# Fitting a nanobody to ComFB

The nanobody in this series covers a mostly helical surface of ComFB, a late competence development protein from Bacillota. Glycines and alanines form a low patch in the middle, with larger hydrophobic side chains beside them and charged ones around the edge.

ComFB sequence: MIRNYIELTVEETVDDVIQKYKEKNPNTCTCARCRLDTMAIALNNLPTRYVVTNEGEIYTKVAMDLVGGRAQIVAAILNAIKIVQSNPRH

Starting nanobody: QVQLVESGGGMVQPGGSLRLSCAASGFTFSDADFSWVRRAPGKGPEWVSSIFSIFNIDLYADSVKGRFTISRDNAKNTLYLQMNSLKPEDTALYYCAKDRWSDWTVSADWGQGTQVTVSS

Here is the predicted structure of the unmutated complex.
Amino acid sequence: MIRNYIELTVEETVDDVIQKYKEKNPNTCTCARCRLDTMAIALNNLPTRYVVTNEGEIYTKVAMDLVGGRAQIVAAILNAIKIVQSNPRH
Amino acid sequence: QVQLVESGGGMVQPGGSLRLSCAASGFTFSDADFSWVRRAPGKGPEWVSSIFSIFNIDLYADSVKGRFTISRDNAKNTLYLQMNSLKPEDTALYYCAKDRWSDWTVSADWGQGTQVTVSS
């Protein structure tokens, strides 16, 4: 099975990042639309990283670099939150 | 060129504490974002914590929340991981990583790691 590891990481991380952002920005909207818009904007500003997955995770050089590069992914999410909170669709 | 040197690992009993350091050079430390990643024997890499210059935000894996604290000292160009209430499950080689921005991929610059062993 081929999966985009960047998308998986964003999905696993976005809620923690939004909650941390809201701690310092109490007016932050956390509705489902804002969450999805945040994810979409973040993903469109990140490179893709397709990996082959089997039963359980297979550790690869790509997976190691991705885990170590989580800061870039979170920074993209933070920037996306800023954009979404300035122009909410709801 | 980017250099990251971890230190502060060692052997400690369960419930004990250690503070890891990551001395950094070759880049503007205050502009960078950092992570701690660990690798236990026979297992893949596990993200532990990250600290971000944007909004001064820090994040933790669920397995370490409330026990570990990431911090930075921009005057000393040093990243820290304070590890409290250590468990045998925390035994691993701990790496600091600096995020490396690329138009083509997500990657990091790595140190060589420091060993943490938690056993009675």

Numbering runs sequentially along each chain, without an antibody scheme. Every structure and outcome here comes from computation, and none has been measured. Each mutant is built on and compared with the reference, the best design so far, beginning with the starting nanobody.

1. What do L59N, W104I and V106H do together? Result: predicted affinity falls. In the reference, L59 in CDR2 rests on ComFB's D16, K20 and V74, while V106 in CDR3 sits among the target's I6, P47, L66 and G69. The binder's W104 only grazes the surface. Making two hydrophobic contacts polar is a plausible cost, but the mutant has no reliable pose to inspect.

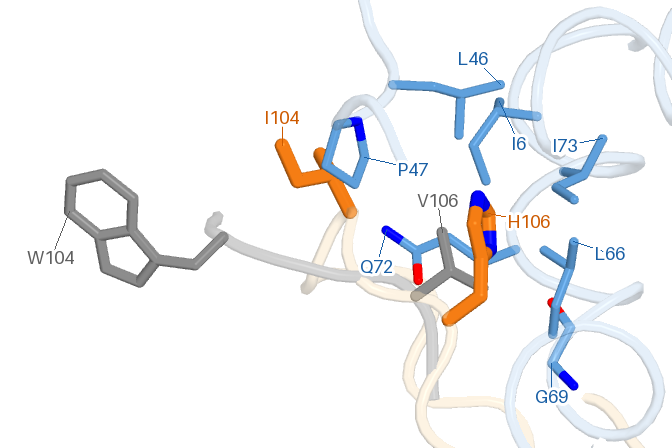
V106H and W104I overlaid on the reference pose near ComFB's I6, P47 and G69, with old side chains gray, new ones orange and target residues blue. Throughout, dashed lines are the polar contacts of just the one model drawn; a bond that most other predictions lack is treated as absent in the text.

2. How does D99Y fare in CDR3? Result: predicted affinity drops. The aspartate lies against ComFB's A71 and Q72 and hydrogen-bonds to the latter's backbone. The mutant cannot be placed with confidence, but tyrosine may be too large for a spot so close to the helix.

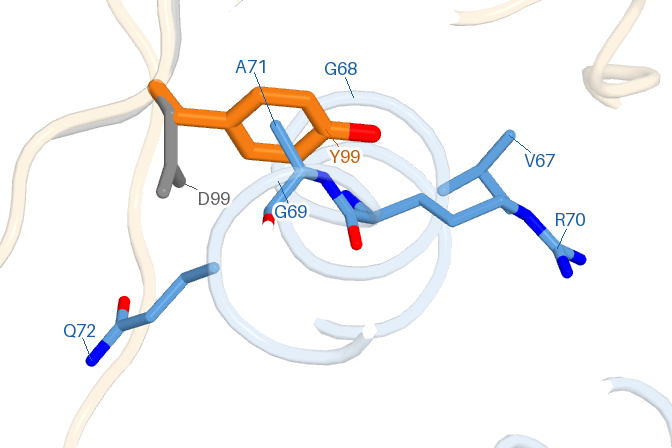
D99Y overlaid on the reference pose beside ComFB's G68, A71 and Q72.

3. What about S50W with N56Q, both in CDR2? Result: the pair lowers predicted affinity. S50 brushes the target's R70, and N56 makes a backbone hydrogen bond with its K24. Tryptophan could crowd the interface, though the new pose is uncertain and neither swap is tested alone.

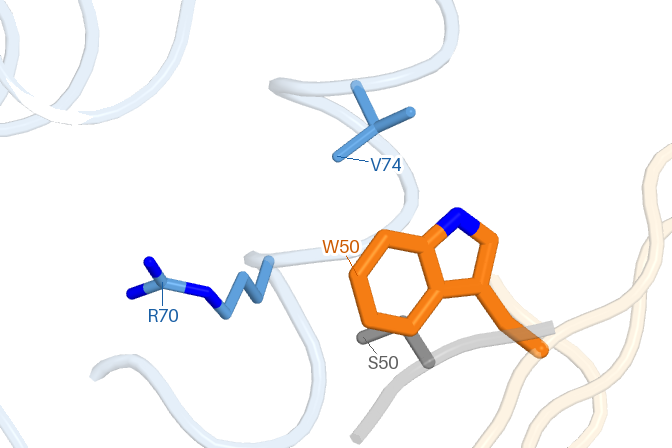
S50W beside ComFB's R70 and V74.

4. What follows from D33E, R100L and V106K? Result: a fall in predicted affinity. D33 in CDR1 touches ComFB's A71, while the binder's R100 has no lasting partner. No dependable pose emerges, but a charged lysine seems a poor match for the hydrophobic site that V106 occupies.

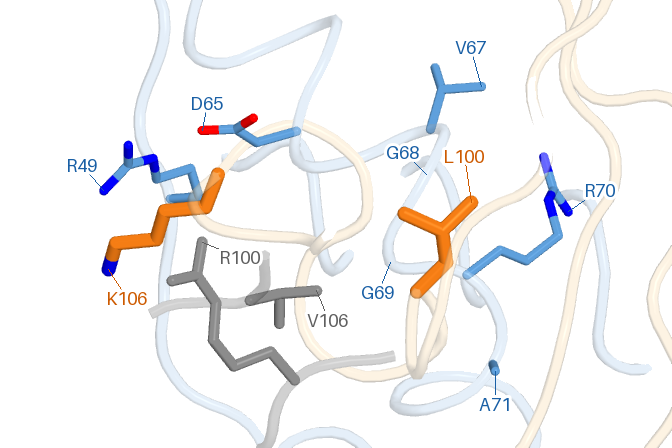
V106K and R100L overlaid on the reference pose near ComFB's R49, D65 and G69.

5. How do N56P, W101F and S107Y compare with the reference? Result: predicted affinity goes down. The original residues meet ComFB at K24, at Q72 and A75, and at D65, respectively. Proline may distort CDR2 and tyrosine may crowd CDR3, but without a trustworthy pose the cause stays open.

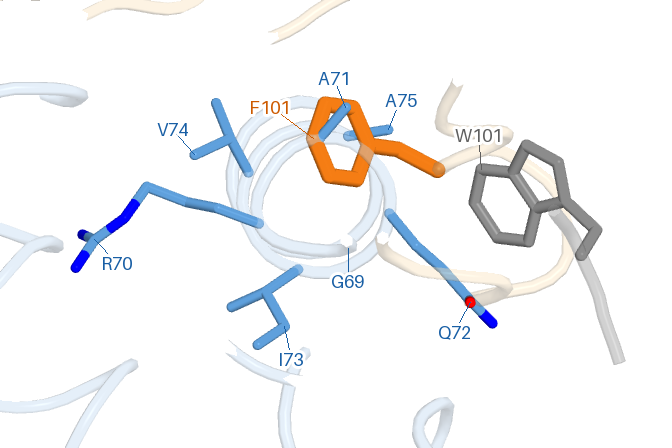
W101F overlaid on the reference pose beside ComFB's Q72 and A75.

6. What does S35K do in CDR1? Result: it lowers predicted affinity. The small serine sits just within reach of the target's G68, R70 and A71. The mutant's placement is unresolved, but lysine probably lacks room here and would bring a positive charge toward that arginine.

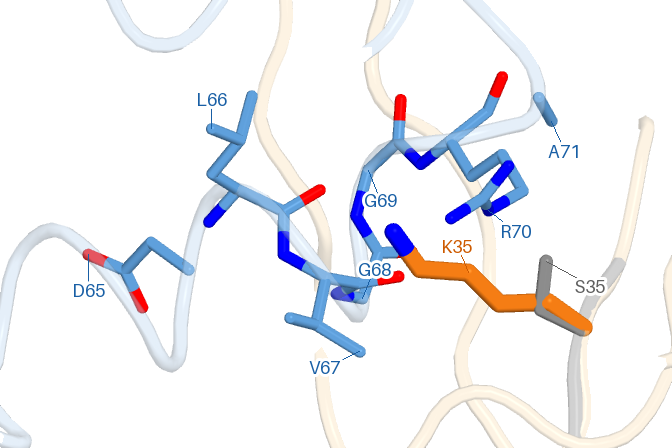
S35K overlaid on the reference pose near ComFB's G68, R70 and A71.

7. What happens with D99L? Result: predicted affinity falls. Leucine's side chain cannot reproduce the aspartate's hydrogen bond to the backbone of ComFB's Q72, and no convincing pose is found. As with tyrosine, either added bulk or lost polarity could be responsible.

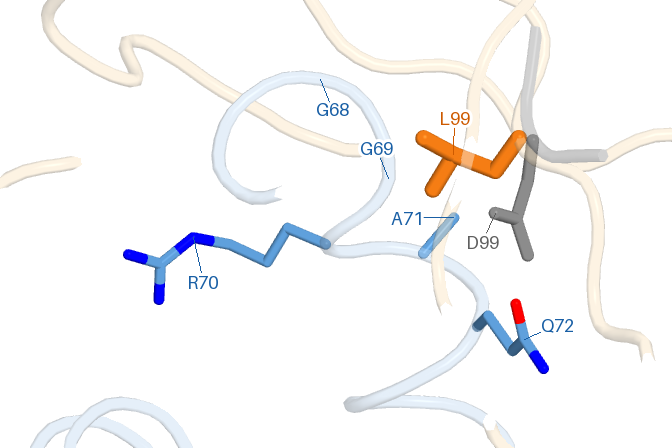
D99L overlaid on the reference pose beside ComFB's A71 and Q72.

8. Where do F52V, D58P and D99N lead? Result: to lower predicted affinity, so the starting nanobody remains the reference. There, F52 in CDR2 covers the target's A71 and V74, and D58 forms a salt bridge with its K20. Proline removes that charge and restricts the backbone, while asparagine neutralizes position 99. With the pose unsettled, no single swap can take the blame.

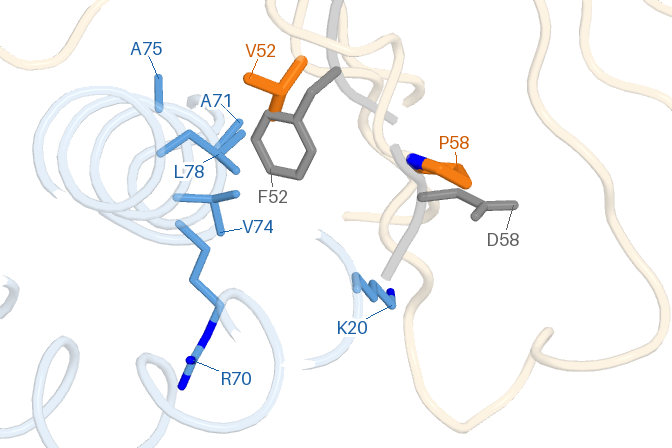
F52V and D58P near ComFB's K20, A71 and V74.

9. What is the effect of F55D with W101N? Result: predicted affinity rises, and this mutant becomes the reference. In CDR2, position 55 leaves ComFB's Y21 and L78, keeps its backbone hydrogen bond with K24 and adds a hydrogen bond to N25. In CDR3, N101 only skims the target's Q72. Meanwhile the binder's F52 reaches ComFB's A75 and L78, and the binder's I54 meets ComFB's K82. Shedding two large rings may let CDR2 settle more closely.

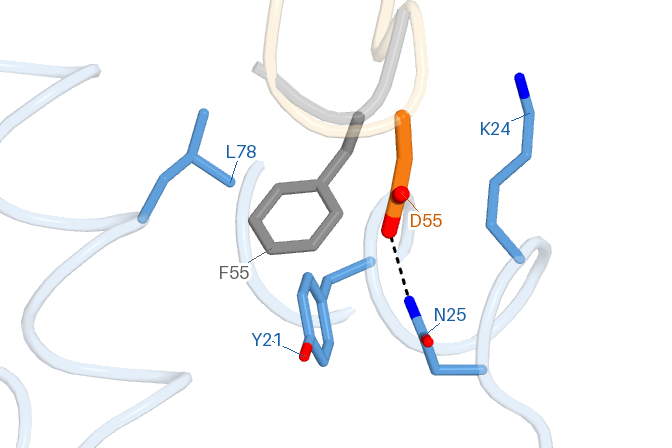
F55D among ComFB's Y21, K24, N25 and L78.

10. How does CDR2 respond to I54E? Result: predicted affinity holds about level, and the swap is not kept. Isoleucine lies against the target's L78, N79 and K82, whereas glutamate forms a salt bridge with that lysine. The binder's D55 also loses its bond to ComFB's N25, so gains and losses may cancel.

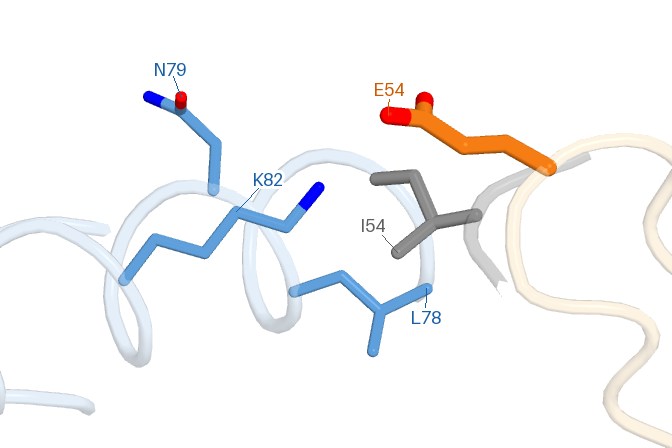
I54E beside ComFB's L78, N79 and K82.

11. What if I54E comes with D55E and V106I? Result: little change in predicted affinity, so the reference stands. E54 again pairs with ComFB's K82, and E55 touches its Y21. I106 stays in the hydrophobic site by the target's I6 and P47, which suggests that a slightly larger aliphatic side chain fits there.

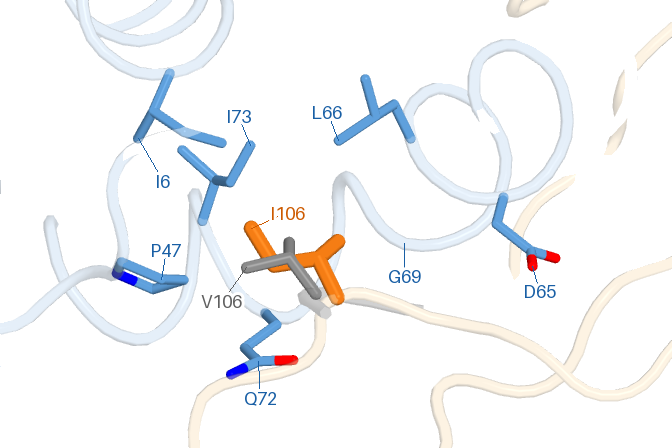
V106I among ComFB's I6, P47, L66, G69 and Q72.

12. And I54H? Result: predicted affinity is about the same, and isoleucine stays. Histidine finds no stable partner, but the neighboring D55 exchanges its hydrogen bonds for contact with ComFB's L78 and a salt bridge to K82. Such compensation may explain why position 54 tolerates varied chemistry.

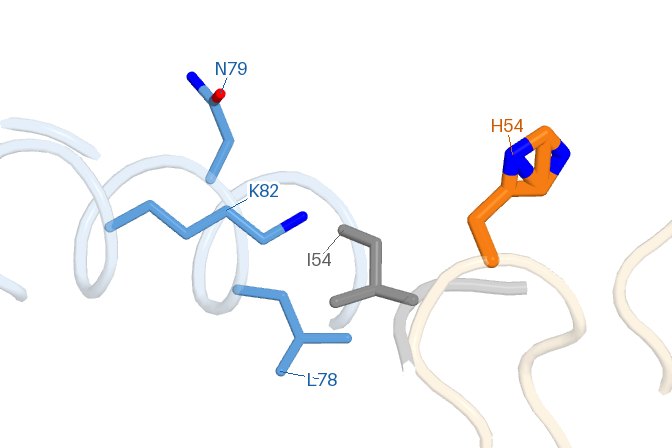
I54H near ComFB's L78, N79 and K82.

13. What does A108H change in CDR3? Result: predicted affinity hardly moves, leaving the reference in place. Like alanine, histidine rests on the target's G68, and it adds a hydrogen bond to that backbone. However, the binder's D99 loses hold of ComFB's Q72, so the new bond may merely offset losses nearby.

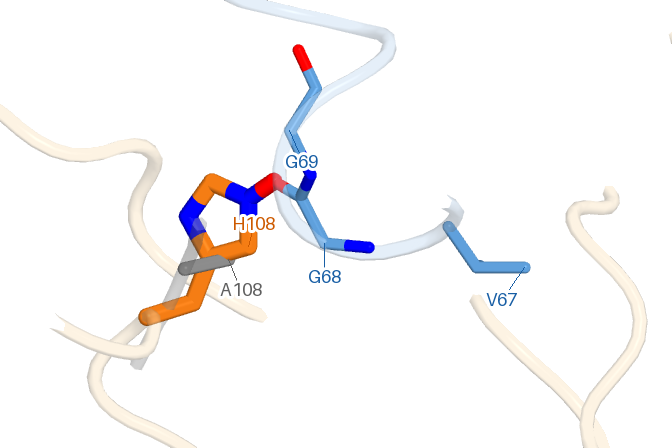
A108H beside ComFB's V67, G68 and G69.

14. How do D55K, I57P and L59K fare in CDR2? Result: predicted affinity falls steeply. In the reference, D55 hydrogen-bonds with ComFB's K24 and N25, I57 covers its Y21 and L78, and L59 meets its K20 and V74. The mutant lacks a reliable pose. Two new lysines facing a lysine-rich surface could be repelled, and proline could bend the loop.

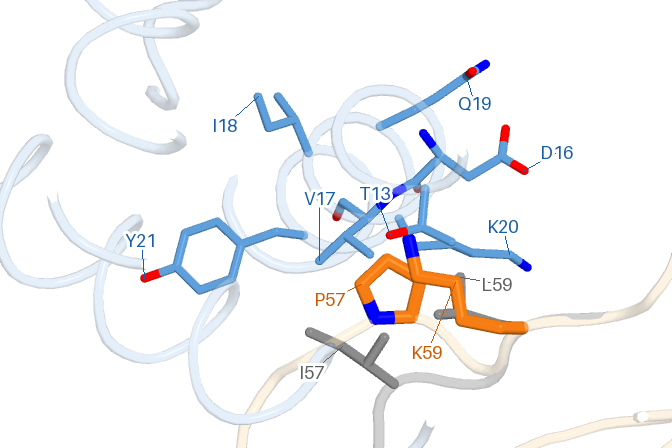
L59K and I57P overlaid on the reference pose near ComFB's D16, K20 and Y21.

15. What does F52V do alone? Result: predicted affinity rises, and valine is carried forward. It touches the same target residues as phenylalanine: A71, V74, A75 and L78. Elsewhere, the binder's D55 gains a salt bridge to ComFB's K82, and the binder's A97 meets ComFB's G68. The smaller side chain may allow a closer fit. This swap is also part of mutant 8, a reminder that a combination says little about each member.

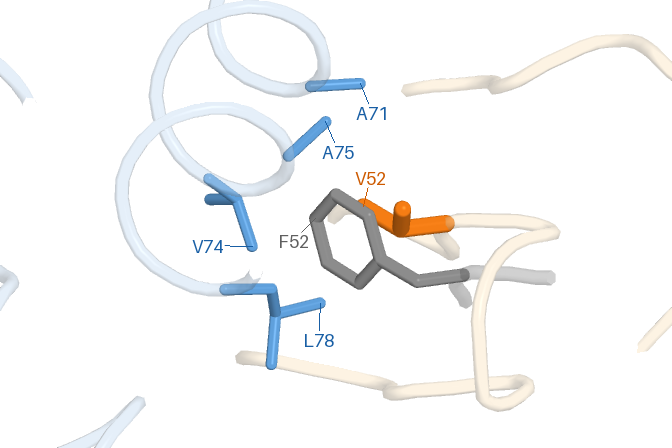
F52V against ComFB's A71, V74, A75 and L78.

16. What comes of W104F in CDR3? Result: predicted affinity stays roughly flat, and tryptophan is retained. Either ring makes only glancing contact with the target's P47, so there seems little to gain or lose.

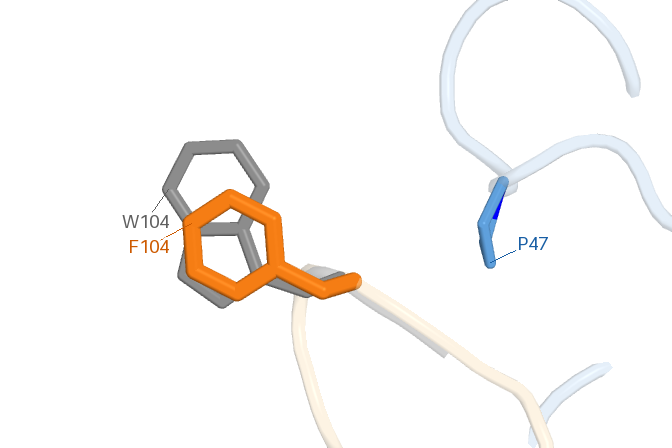
W104F near ComFB's P47.

17. How does D99A fare? Result: a rise in predicted affinity makes this the reference. Alanine gives up the hydrogen bond to ComFB's Q72 but still touches it. The binder's N101 now lies against that glutamine and forms a backbone hydrogen bond with it, and the binder's V106 reaches the target's I73. Although tyrosine and leucine are tested in an earlier background, the contrast suggests that small size matters more here than polarity.

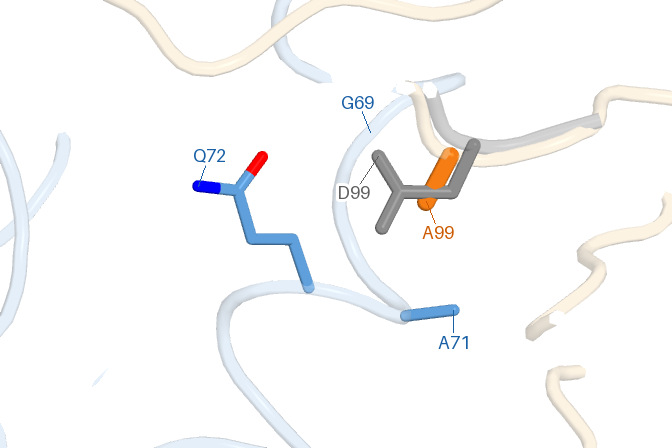
D99A beside ComFB's G69, A71 and Q72.

18. What does S107Y do on its own? Result: predicted affinity falls, and serine stays. Tyrosine keeps the contact with ComFB's D65 and adds packing and a hydrogen bond with its R49. However, the binder's T105 loses its own bond to that arginine, and the binder's V106 comes away from the target's G69. The ring may gain its contacts by displacing its CDR3 neighbors.

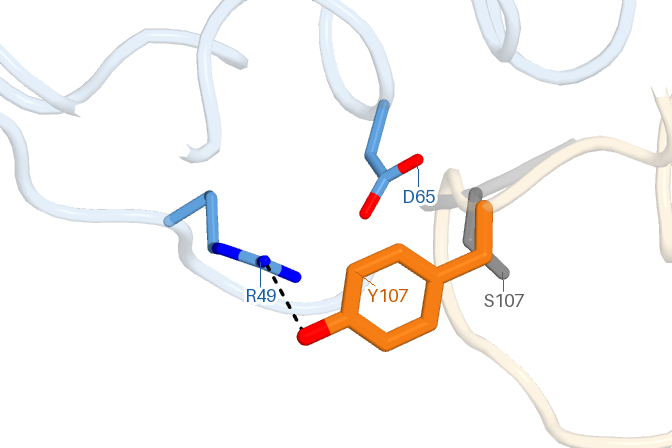
S107Y beside ComFB's R49 and D65.

19. What do D33N, I57F and S107G do together? Result: predicted affinity rises, and all three are kept. F57 retains isoleucine's contacts with ComFB's K20 and L78 and extends to V17, Y21 and V74, spanning two helices. N33 still touches the target's A71, while G107 barely meets the surface. The binder's S35 gains a hydrogen bond to the backbone of that same alanine. Broader aromatic packing and a less crowded CDR3 are both plausible causes, but their shares cannot be separated.

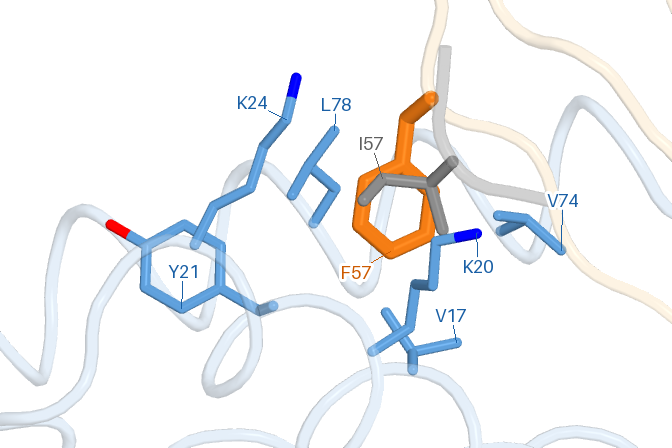
I57F among ComFB's V17, K20, Y21, V74 and L78.

Mutant 19 is the best design overall, with predicted affinity far above that of the start. It carries D33N, F52V, F55D, I57F, D99A, W101N and S107G.

Final nanobody: QVQLVESGGGMVQPGGSLRLSCAASGFTFSDANFSWVRRAPGKGPEWVSSIVSIDNFDLYADSVKGRFTISRDNAKNTLYLQMNSLKPEDTALYYCAKARNSDWTVGADWGQGTQVTVSS

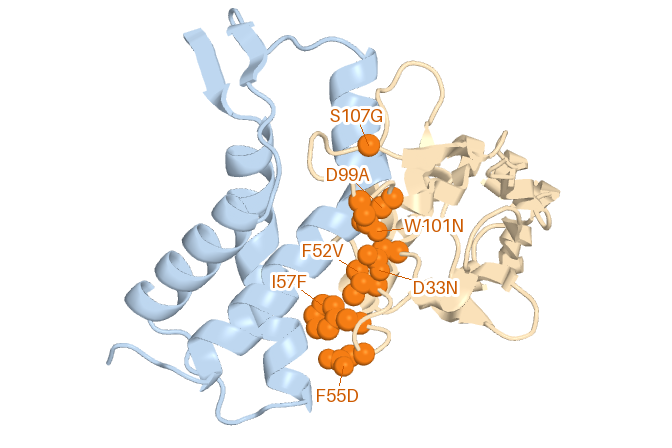
The whole final complex, with ComFB pale blue, the nanobody pale orange and side chains that differ from the start as orange spheres.

The predictions favor small side chains facing the low stretch of ComFB's helix from G68 to A75, as at the binder's S35, S50, V52, A97 and A99. Hydrophobic contacts surround them. Framework residues V37, P45, W47 and W110 cover the region around the target's M64 and V67. The binder's F57 and L59 bridge ComFB's V17 and V74, and valine or isoleucine at binder position 106 suits the site by the target's I6 and P47.

Around the edge, the best model pairs opposite charges: the binder's D55, D58 and K65 with ComFB's K82, K20 and D16, respectively. The binder's N101 and S102 add backbone hydrogen bonds with the target's Q72, while binder positions 54, 104 and 108 tolerate the swaps tried.

The predictions argue against bulk at binder positions 99 and 107 and lysine at 35. Less certainly, because these swaps come only in combinations, they disfavor tryptophan at 50, prolines in CDR2, lysines facing ComFB's own lysines, and polar or charged side chains at 59 and 106.